# Designing an antibody against an actinomycete helix-turn-helix DNA-binding protein

Target sequence: MSDTSEFEDRSSDWKTGTWPQKLWREAVGETIREARTERGDRLTDVAERAGVSTQYLSEIERGLKDPSSEVLHAVSGALDLTTREVTRRSSELIECATARLEVFLAA

Starting antibody Fv, numbered sequentially along each chain: VH: QVQLVQSGAEVKKPGASVKVSCKASGYTLSLKAMHWVRQAPGQGLEWMGEINPYFDLTNYNEKFKSRVTMTRDTSTSTVYMELSSLRSEDTAVYYCARSRVDYSLGLWGQGTTVTVSS VL: DIQMTQSPSSLSASVGDRVTITCRASQGISNKLAWYQQKPGKAPKLLIYSASSLHTGVPSRFSGSGSGTDFTFTISSLQPEDIATYYCQQWSGLPVTFGQGTKLEIK

Here is the predicted structure of the unmutated complex.
């Protein structure tokens, strides 16, 4: 299944000012990946500390899976972060990504 | 470790177009903007514009706005910069760079040399 | 456009010297300023973000200070590997602009 309707739906979300659940999991995934790579940690080592499979952690980092609050807590802890800090960084990433959108719409 | 890998060097005639690619390794989508910065031989850095690949939202430096197009392919985590109506003064190294959340440019591609000569 | 005036345009110093480079914005940019190092034939590398914050992996001999319109970049003890051109950059307004660069050579 490869059509422009999903792409157009994502595009229309920013024009209407609504944020789909996809955006949140993508921001969380990017936040986790950045924290891991900044530490120089291997994916396998973080996954082991968090008690998840390497494949699942990879899918989380790519924004393909929405982790439960328990998994998010475990992954955050494996990176020496609180869930609060992961959430804060994810919100900051979304805020930064949408700043140009707000300027565009205000014009 | 994330890297930005750019397409190879190009030699073009005046009046032609060039399309440079910039691929992010490691994942298919980033919420951070990708910027294009060029540097003519012996000169400083010149910002050409930015694209947010998630929203497909572009901002171009007015100097280039009539000739530059930035696009993305989210399935391959690749952005493109196309510069048309090339002139000899467009000879430069073209860099892609991804912003941090504070819009400083924390990650840079290796650069793509574009030479425009008759 | 916000003009970034960088000085000096070039300098020559000895290993161990304290090196100072300044950057002045044509209007207030708060702390929205970064410093970059570019070695010959290489892409620029971020050193300092938000005027004074050291980017990950950057040696502590590099520092930045300032706010508003006047900014300073300092190398506390110059090393041979610091031969490069240094640029400041603002993101307070569009277009993003860079200083003209400061070429640093070792005597």
């Amino acid at each position: 299944m490869s059509d422009t309707s999903e792409f157009e739906d994502r595009s229309s979300d920013w024009k209407t000012g609504t944020w789909p659940q996809k955006l949140w999991r993508e921001a969380v995934g990017e936040t986790i990946r950045e924290a891991r790579t900044e530490r120089g940690d291997r994916l396998t080592d973080v996954a082991e500390r968090a008690g998840v499979s390497t494949q699942y952690l990879s899918e989380i980092e790519r924004g393909l899976k929405d982790p439960s609050s328990e998994v998010l807590h475990a992954v955050s802890g494996a990176l020496d972060l609180t869930t609060r800090e992961v959430t804060r960084r994810s919100s900051e990433l979304i805020e930064c990504a949408t700043a140009r959108l707000e300027v565009f719409l205000a014009a | 470790q994330v890297q930005l890998v750019q397409s190879g060097a190009e030699v073009k005639k005046p009046g032609a177009s060039v399309k440079v690619s910039c691929k992010a390794s490691g994942y298919t989508l980033s919420l951070k903007a990708m910027h294009w910065v060029r540097q003519a031989p012996g000169q400083g850095l010149e910002w050409m514009g930015e694209i947010n690949p998630y929203f497909d939202l572009t901002n171009y430096n007015e100097k280039f706005k009539s000739r530059v197009t930035m696009t993305r392919d989210t399935s391959t985590s690749t952005v493109y910069m196309e510069l048309s109506s090339l002139r000899s003064e467009d000879t430069a190294v073209y860099y892609c760079a991804r912003s941090r959340v504070d819009y400083s440019l924390g990650l840079w591609g290796q650069g793509t040399t574009v030479t425009v000569s008759s | 456009d916000i003009q970034m005036t960088q000085s000096p345009s070039s300098l020559s110093a000895s290993v161990g010297d304290r090196v100072t480079i300044t950057c002045r914005a044509s209007q207030g940019i708060s702390n929205k300023l970064a410093w970059y190092q570019q070695k010959p034939g290489k892409a620029p590398k971020l050193l300092i973000y938000s005027a004074s914050s050291l980017h990950t992996g950057v040696p502590s001999r590099f520092s930045g200070s300032g706010s508003g319109t006047d900014f300073t970049f300092t190398i506390s003890s110059l090393q041979p590997e610091d031969i490069a051109t240094y640029y400041c950059q603002q993101w307070s307004g569009l277009p993003v602009t860079f200083g003209q660069g400061t070429k640093l050579e070792i005597k």

All structures and binding outcomes here are computed predictions, not assay results.

## Design 1

Problem: How do heavy Lys32Arg in CDR-H1 and heavy Leu57Phe and Thr58Ala in CDR-H2 affect the starting antibody?

Solution: Predicted affinity rises, and this becomes the current lead. Heavy Lys32 formed a salt bridge with target Glu34; arginine's broader charged group also reaches Glu30. Heavy Phe57 keeps leucine's packing against target Leu101 and Phe104 and adds Arg100, while heavy Ala58 only grazes Phe104. The larger side chains plausibly help, but the mutations are not tested separately.

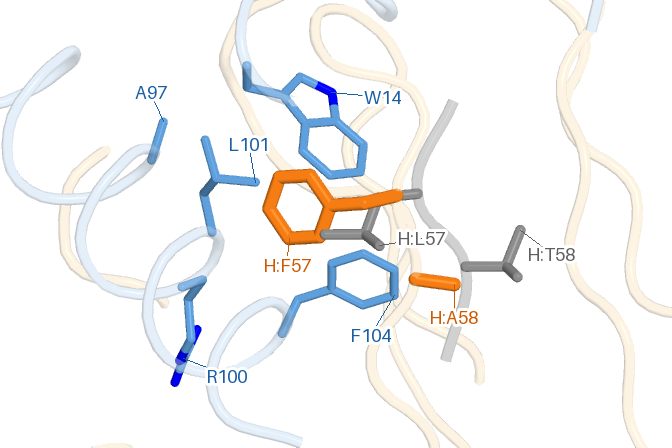
Heavy Leu57Phe and Thr58Ala, with old side chains gray, new ones orange, and target residues including Arg100, Leu101 and Phe104 blue. Only one of the repeated predictions is pictured each time, with dashes for its possible hydrogen bonds; the text follows the consensus of the predictions, so the two can differ.

## Design 2

Problem: What happens when the current lead takes heavy Ser30Gly in CDR-H1 and light Val96Trp in CDR-L3?

Solution: Predicted affinity rises, so both are carried forward. Light Val96 hardly reached target Arg100, whereas tryptophan packs against it, as aromatic rings often do with arginine. This may outweigh the loss of heavy Ser30's hydrogen bond and heavy Arg32's salt bridge to target Glu30, though neither mutation can be credited alone.

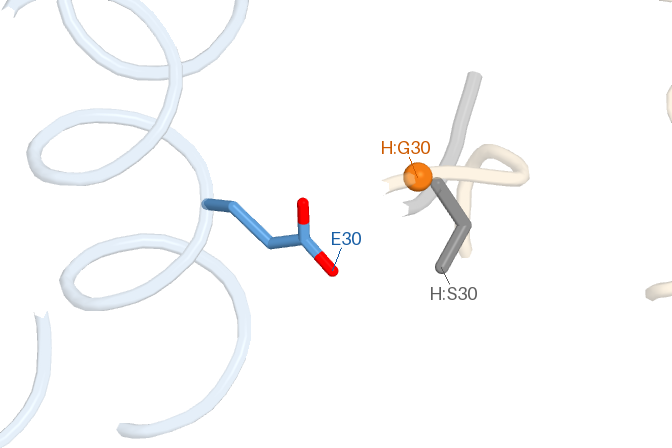
Heavy Ser30Gly beside target Glu30.

## Design 3

Problem: What does light Leu94Glu, in CDR-L3, do?

Solution: It raises predicted affinity, giving a new current lead. Leucine simply packed against target Arg100; glutamate keeps that packing and adds a salt bridge. Matching the arginine's positive charge is the likely benefit.

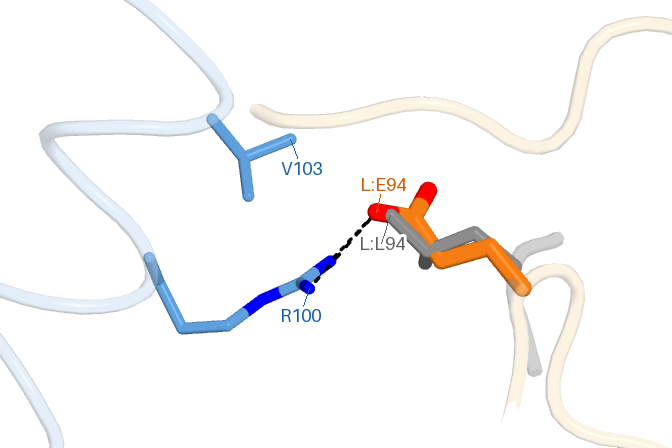
Light Leu94Glu with target Arg100 and Val103.

## Design 4

Problem: How does the current lead respond to heavy Leu31Tyr in CDR-H1 with heavy Arg98Lys and Tyr103Phe in CDR-H3?

Solution: Predicted affinity falls sharply, and no reliable binding pose emerges. Heavy Leu31 sat against target Leu23, Ala27 and Leu93, where tyrosine may fit poorly. Phenylalanine lacks the hydroxyl that heavy Tyr103 can offer the backbone of target Cys96, and heavy Arg98 only brushed target Glu34. Any of these changes could be responsible.

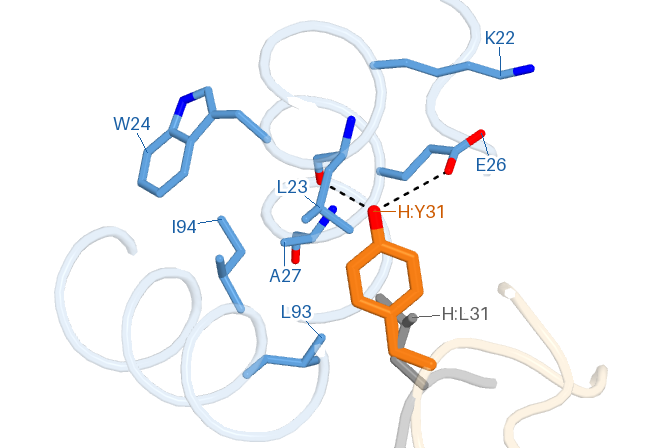
Heavy Leu31Tyr with target Leu23, Ala27 and Leu93.

## Design 5

Problem: Does heavy Asp56Thr, in CDR-H2, alter binding?

Solution: Predicted affinity drops steeply, leaving the complex without a dependable model. The aspartate barely met target Asp3 and Thr4, so contacts do not explain this. Threonine's branched side chain may disfavor the loop's shape.

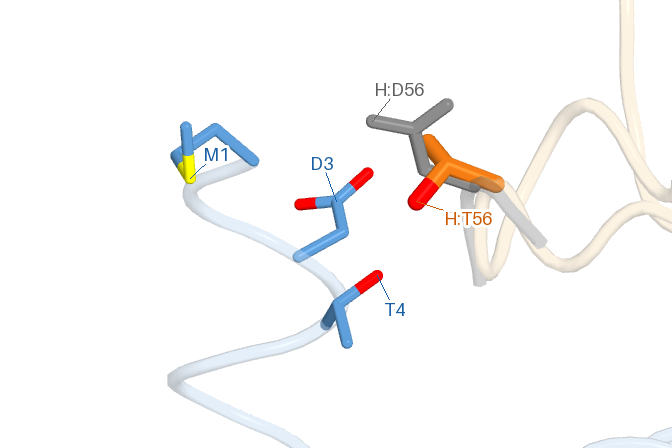
Heavy Asp56Thr overlaid on the current lead's pose, near target Asp3 and Thr4.

## Design 6

Problem: What follows from pairing heavy Pro53Lys in CDR-H2 with light Glu94Thr?

Solution: The result is a large fall in predicted affinity. Light Thr94 gives up the salt bridge and packing with target Arg100 and merely skims Val103. Heavy Pro53 grazed target Asp3, and lysine finds no lasting partner. New hydrogen bonds from heavy His35 and Ser99 to target Arg100 apparently cannot compensate, and heavy Tyr103 loses target Cys96.

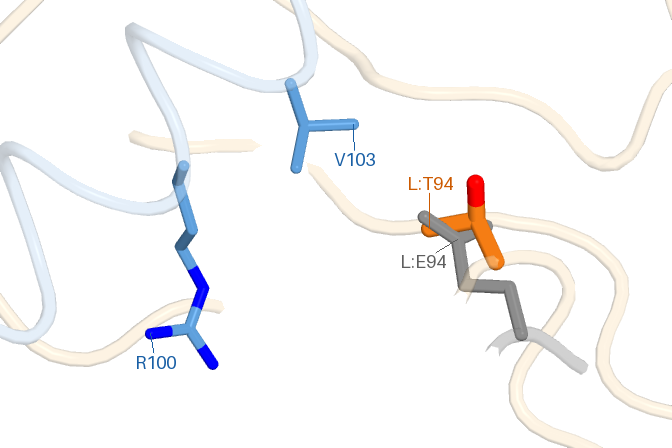
Light Glu94Thr with target Arg100 and Val103.

## Design 7

Problem: How does heavy Asn59Asp, in CDR-H2, fare?

Solution: Predicted affinity falls a long way, and the pose becomes uncertain. The asparagine hydrogen-bonded to the backbone of target Arg100 and packed against Phe104. Aspartate is similar in size, but it cannot donate a side-chain hydrogen bond and brings charge beside a nonpolar ring, either of which could explain the loss.

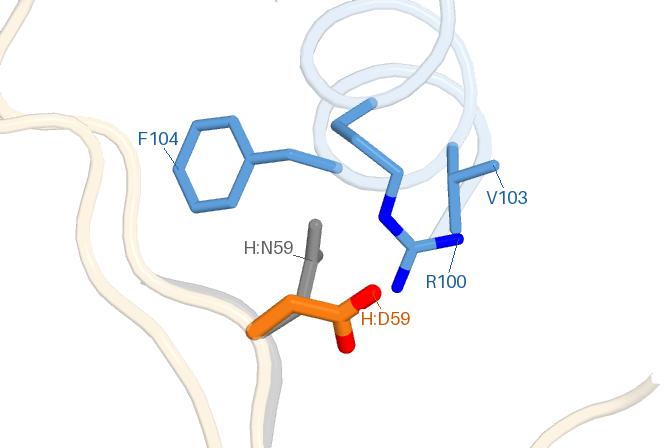
Heavy Asn59Asp overlaid on the current lead's pose, with target Arg100 and Phe104.

## Design 8

Problem: What is the effect of heavy Arg32Tyr?

Solution: Predicted affinity falls substantially. Tyrosine hydrogen-bonds to target Glu30 and Glu34 but cannot reproduce arginine's salt bridge with Glu34. The antibody shifts, and heavy Leu31 loses its packing with target Leu23 and Leu93. This acidic patch seems to favor a positive charge over a neutral donor.

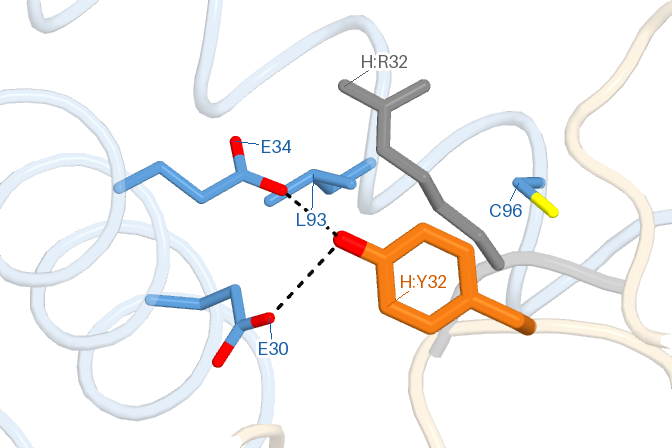
Heavy Arg32Tyr with target Glu30, Glu34 and Leu93.

## Design 9

Problem: What do heavy Thr28Glu and Leu31Tyr in CDR-H1 do alongside heavy Phe57Ile?

Solution: Together they lower predicted affinity greatly, with no trustworthy pose. Heavy Thr28 had little contact with target Arg33. The other mutations alter nonpolar contacts, putting a bulky polar ring at heavy 31 and removing the ring that lay against target Arg100, Leu101 and Phe104. Their separate effects are unknown.

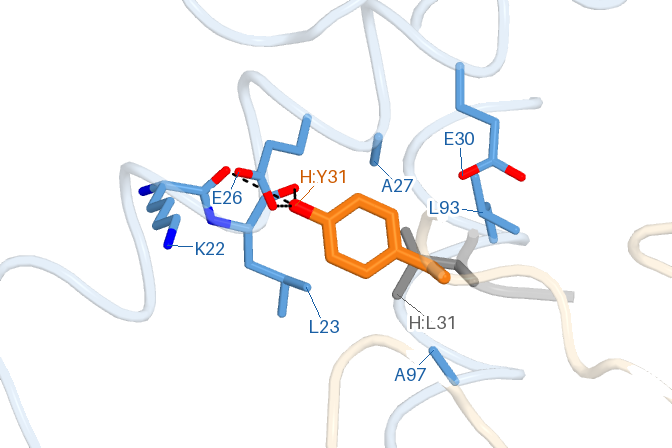
Heavy Leu31Tyr with target Leu23, Ala27, Glu30 and Leu93.

## Design 10

Problem: What does heavy Leu31Gly do on its own?

Solution: Predicted affinity plunges, and no pose can be assigned with confidence. Glycine has no side chain to cover target Leu23, Ala27 and Leu93. Its flexibility may also unsettle the backbone that hydrogen-bonded to target Glu30. This position appears to need nonpolar bulk.

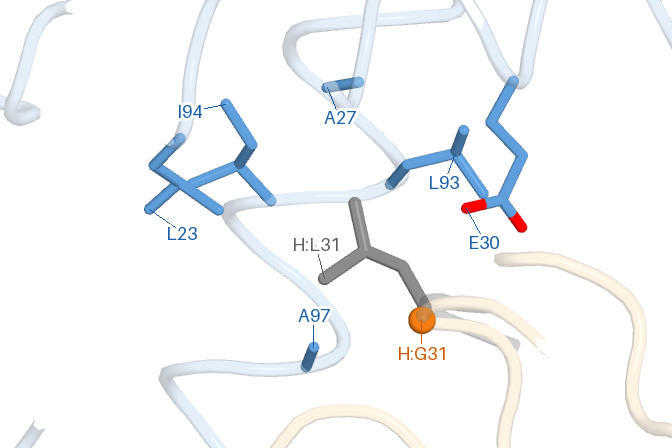
Heavy Leu31Gly overlaid on the current lead's pose, with target Leu23, Ala27 and Leu93.

## Design 11

Problem: How does heavy Phe57Pro combined with light Glu94Leu compare with the current lead?

Solution: Predicted affinity falls far below it, and the placement is unreliable. Leucine cannot form the salt bridge with target Arg100, but earlier designs docked with light Leu94. Proline is therefore the stronger suspect, since it removes the ring against target Leu101 and Phe104 and constrains the backbone.

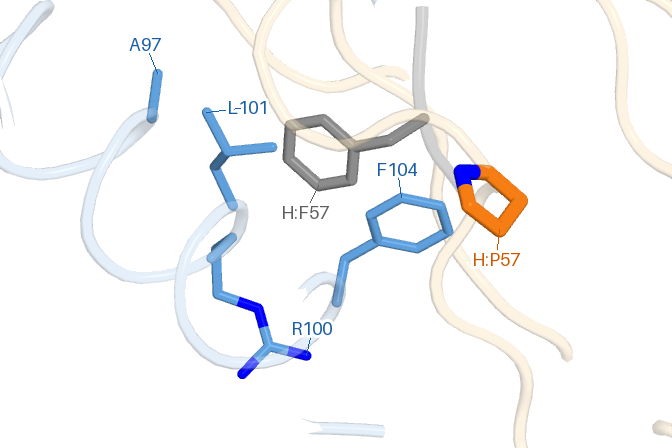
Heavy Phe57Pro overlaid on the current lead's pose, with target Arg100, Leu101 and Phe104.

## Design 12

Problem: What comes of heavy Leu31Phe with heavy Phe57Lys?

Solution: Predicted affinity falls, though less severely than in the preceding design. Heavy Phe31 keeps leucine's contacts and extends to target Glu26 and Ala97, so a ring can fit here. Heavy Lys57 still packs against target Leu101 and Phe104 but loses Arg100, whose like charge may repel it. Either mutation could carry the cost.

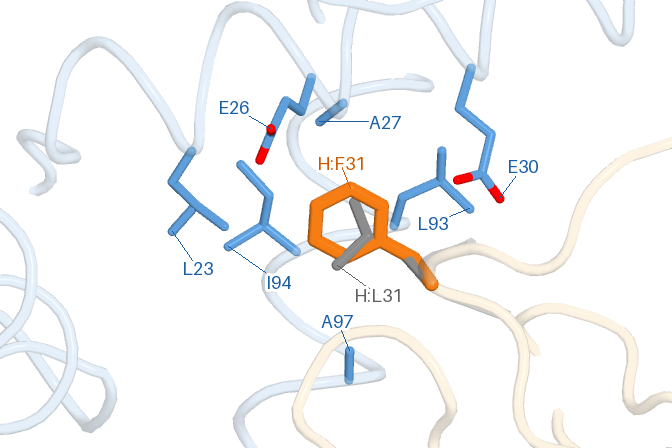
Heavy Leu31Phe with target Leu23, Glu26, Ala27, Leu93 and Ala97.

## Design 13

Problem: How do heavy Arg32His, plus Tyr54Gly and Phe55Trp in CDR-H2, change the prediction?

Solution: Predicted affinity falls heavily, without a convincing pose. Histidine, short and mostly neutral, is a poor partner for target Glu34. Glycine removes heavy Tyr54's packing with target Leu23 and its hydrogen bond to Glu26. Tryptophan may crowd the space heavy Phe55 filled among target Phe7, Leu23, Ala97, Thr98 and Leu101. No single cause is isolated.

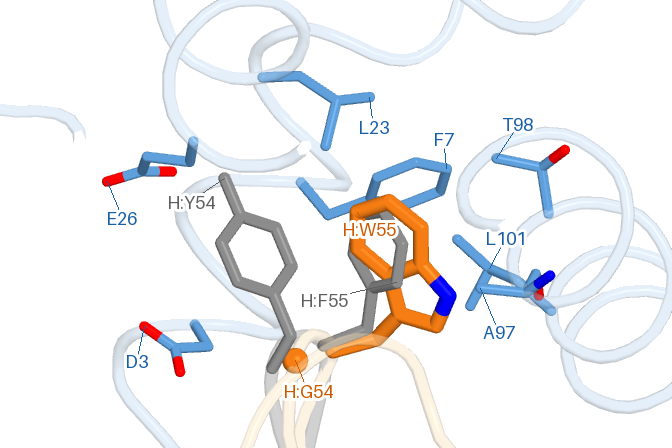
Heavy Phe55Trp and Tyr54Gly overlaid on the current lead's pose, with target Phe7, Leu23, Glu26 and Leu101.

## Design 14

Problem: What results from heavy Asn52Ile and Pro53Leu in CDR-H2, together with light Trp96Phe?

Solution: A steep fall in predicted affinity results. Heavy Asn52 only grazed target Ala97, and isoleucine now packs against Arg100, but the smaller light Phe96 scarcely reaches that arginine. Heavy Leu53 makes no steady contact. The pose moves and heavy Tyr54 loses its hydrogen bond to target Glu26, perhaps because the loop relied on proline's rigidity.

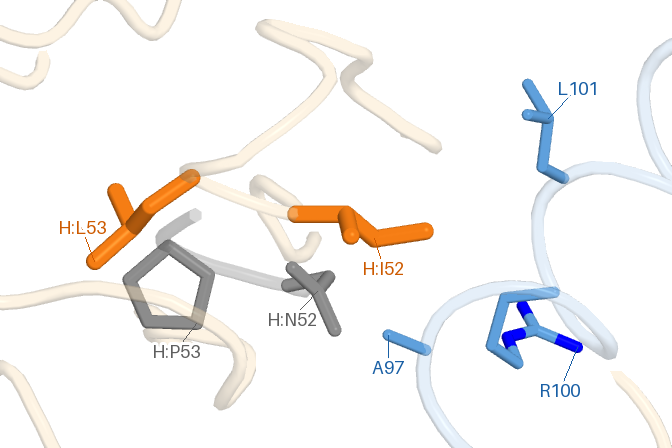
Heavy Asn52Ile and Pro53Leu with target Ala97, Arg100 and Leu101.

## Design 15

Problem: What happens with heavy Arg32His and Phe55Val?

Solution: Predicted affinity drops markedly, and the model settles on no credible pose. Histidine probably forfeits the salt bridge with target Glu34, while valine is likely too short to span target Phe7, Leu23 and Leu101. Both may contribute.

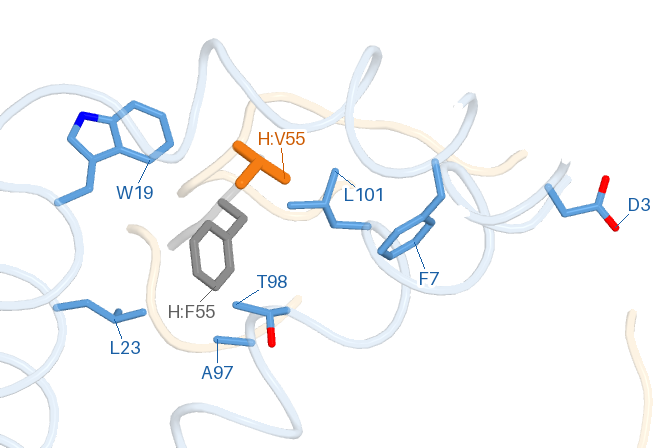
Heavy Phe55Val overlaid on the current lead's pose, with target Phe7, Leu23 and Leu101.

## Design 16

Problem: How does methionine serve in heavy Leu31Met and Phe55Met?

Solution: Predicted affinity falls by a wide margin. Heavy Met31 retains leucine's contacts and adds others, but heavy Met55 keeps only target Ala97 from phenylalanine's broad patch. Heavy Tyr103 also loses its hydrogen bond to target Cys96. The missing ring is the likelier cause, though it is not tested alone.

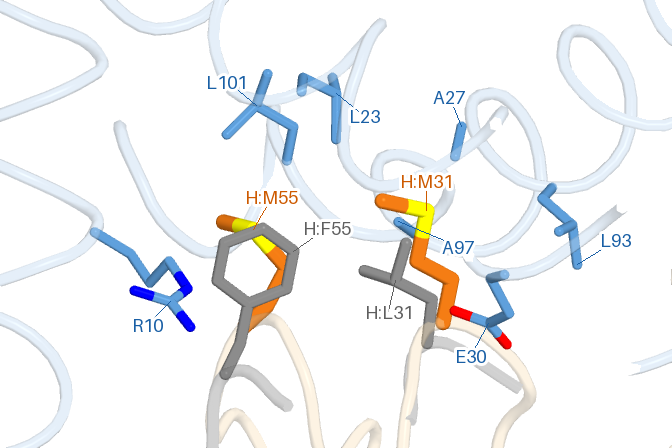
Heavy Leu31Met and Phe55Met with target Leu23, Ala27, Ala97 and Leu101.

## Design 17

Problem: What does heavy Asp56Asn do?

Solution: Predicted affinity is essentially unchanged, and the current lead stays. Asparagine trades faint contacts with target Asp3 and Thr4 for one with Phe7. Set beside heavy Asp56Thr, this suggests that shape matters more than charge here: aspartate and asparagine both suit tight turns.

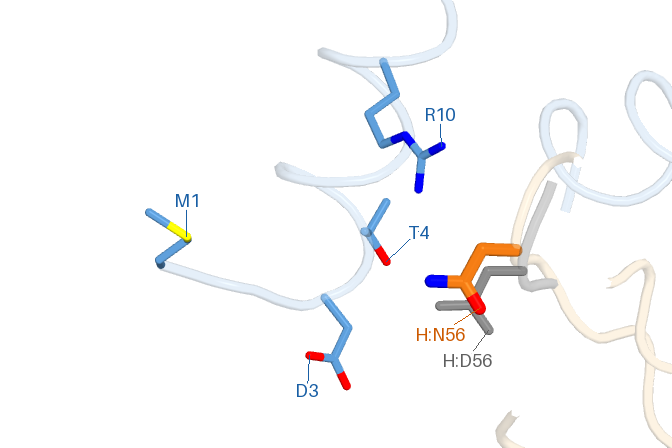
Heavy Asp56Asn with target Asp3, Thr4 and Arg10.

## Design 18

Problem: What is the outcome of heavy Arg98Met, at the base of CDR-H3?

Solution: Predicted affinity falls dramatically, and the pose is left unresolved. The arginine's faint contact with target Glu34 does not account for this. It may support the loop or attract the acidic patch from a distance.

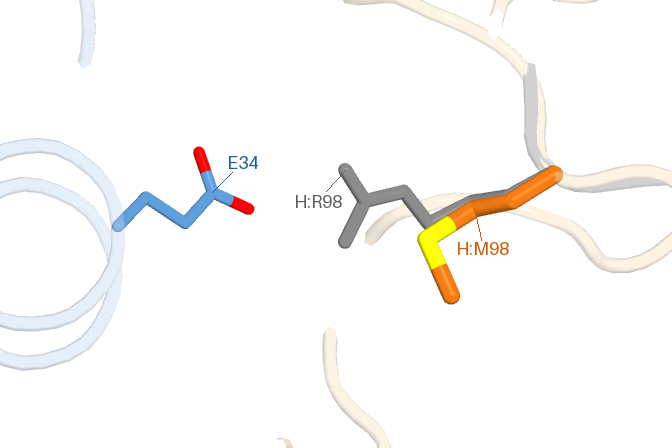
Heavy Arg98Met overlaid on the current lead's pose, near target Glu34.

## What the target wants from a binder

Design 3 is the best overall, with predicted affinity far above the start and a confidently modelled interface. It carries heavy Ser30Gly, Lys32Arg, Leu57Phe and Thr58Ala, and light Leu94Glu and Val96Trp.

Final sequence: VH: QVQLVQSGAEVKKPGASVKVSCKASGYTLGLRAMHWVRQAPGQGLEWMGEINPYFDFANYNEKFKSRVTMTRDTSTSTVYMELSSLRSEDTAVYYCARSRVDYSLGLWGQGTTVTVSS VL: DIQMTQSPSSLSASVGDRVTITCRASQGISNKLAWYQQKPGKAPKLLIYSASSLHTGVPSRFSGSGSGTDFTFTISSLQPEDIATYYCQQWSGEPWTFGQGTKLEIK

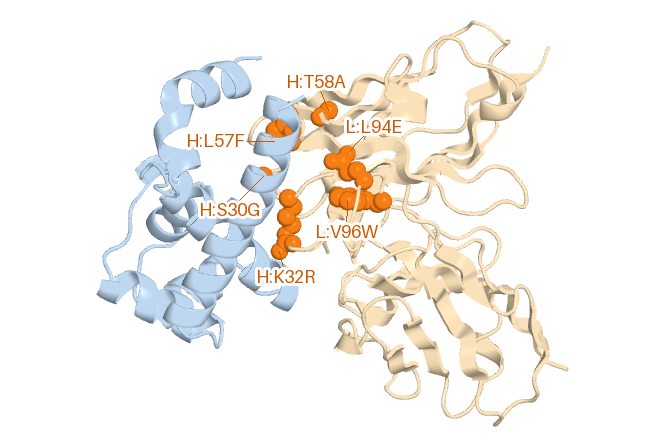
The final complex, with the target pale blue, the antibody pale orange and the mutated side chains as orange spheres.

The predictions favor nonpolar side chains against the target's helices: leucine at heavy 31 against target Leu23, Ala27 and Leu93, and phenylalanines at heavy 55 and 57 on either side of target Leu101. Target Arg100 is best served by acids and rings together, namely heavy Glu50, Phe57 and Tyr103 with light Glu94 and Trp96. Target Glu34 favors a positive partner, heavy Arg32. Hydrogen bonds from heavy Tyr54 to target Glu26, and from heavy Asn59 and Tyr103 to the target's backbone, secure the arrangement.

The predictions argue against glycine at heavy 31, neutral residues at heavy 32, aspartate at heavy 59 and, on evidence from combined mutations only, replacing heavy Phe55. Sparse contact does not make a position free to change: the models favor keeping arginine at heavy 98 and aspartate or asparagine at heavy 56.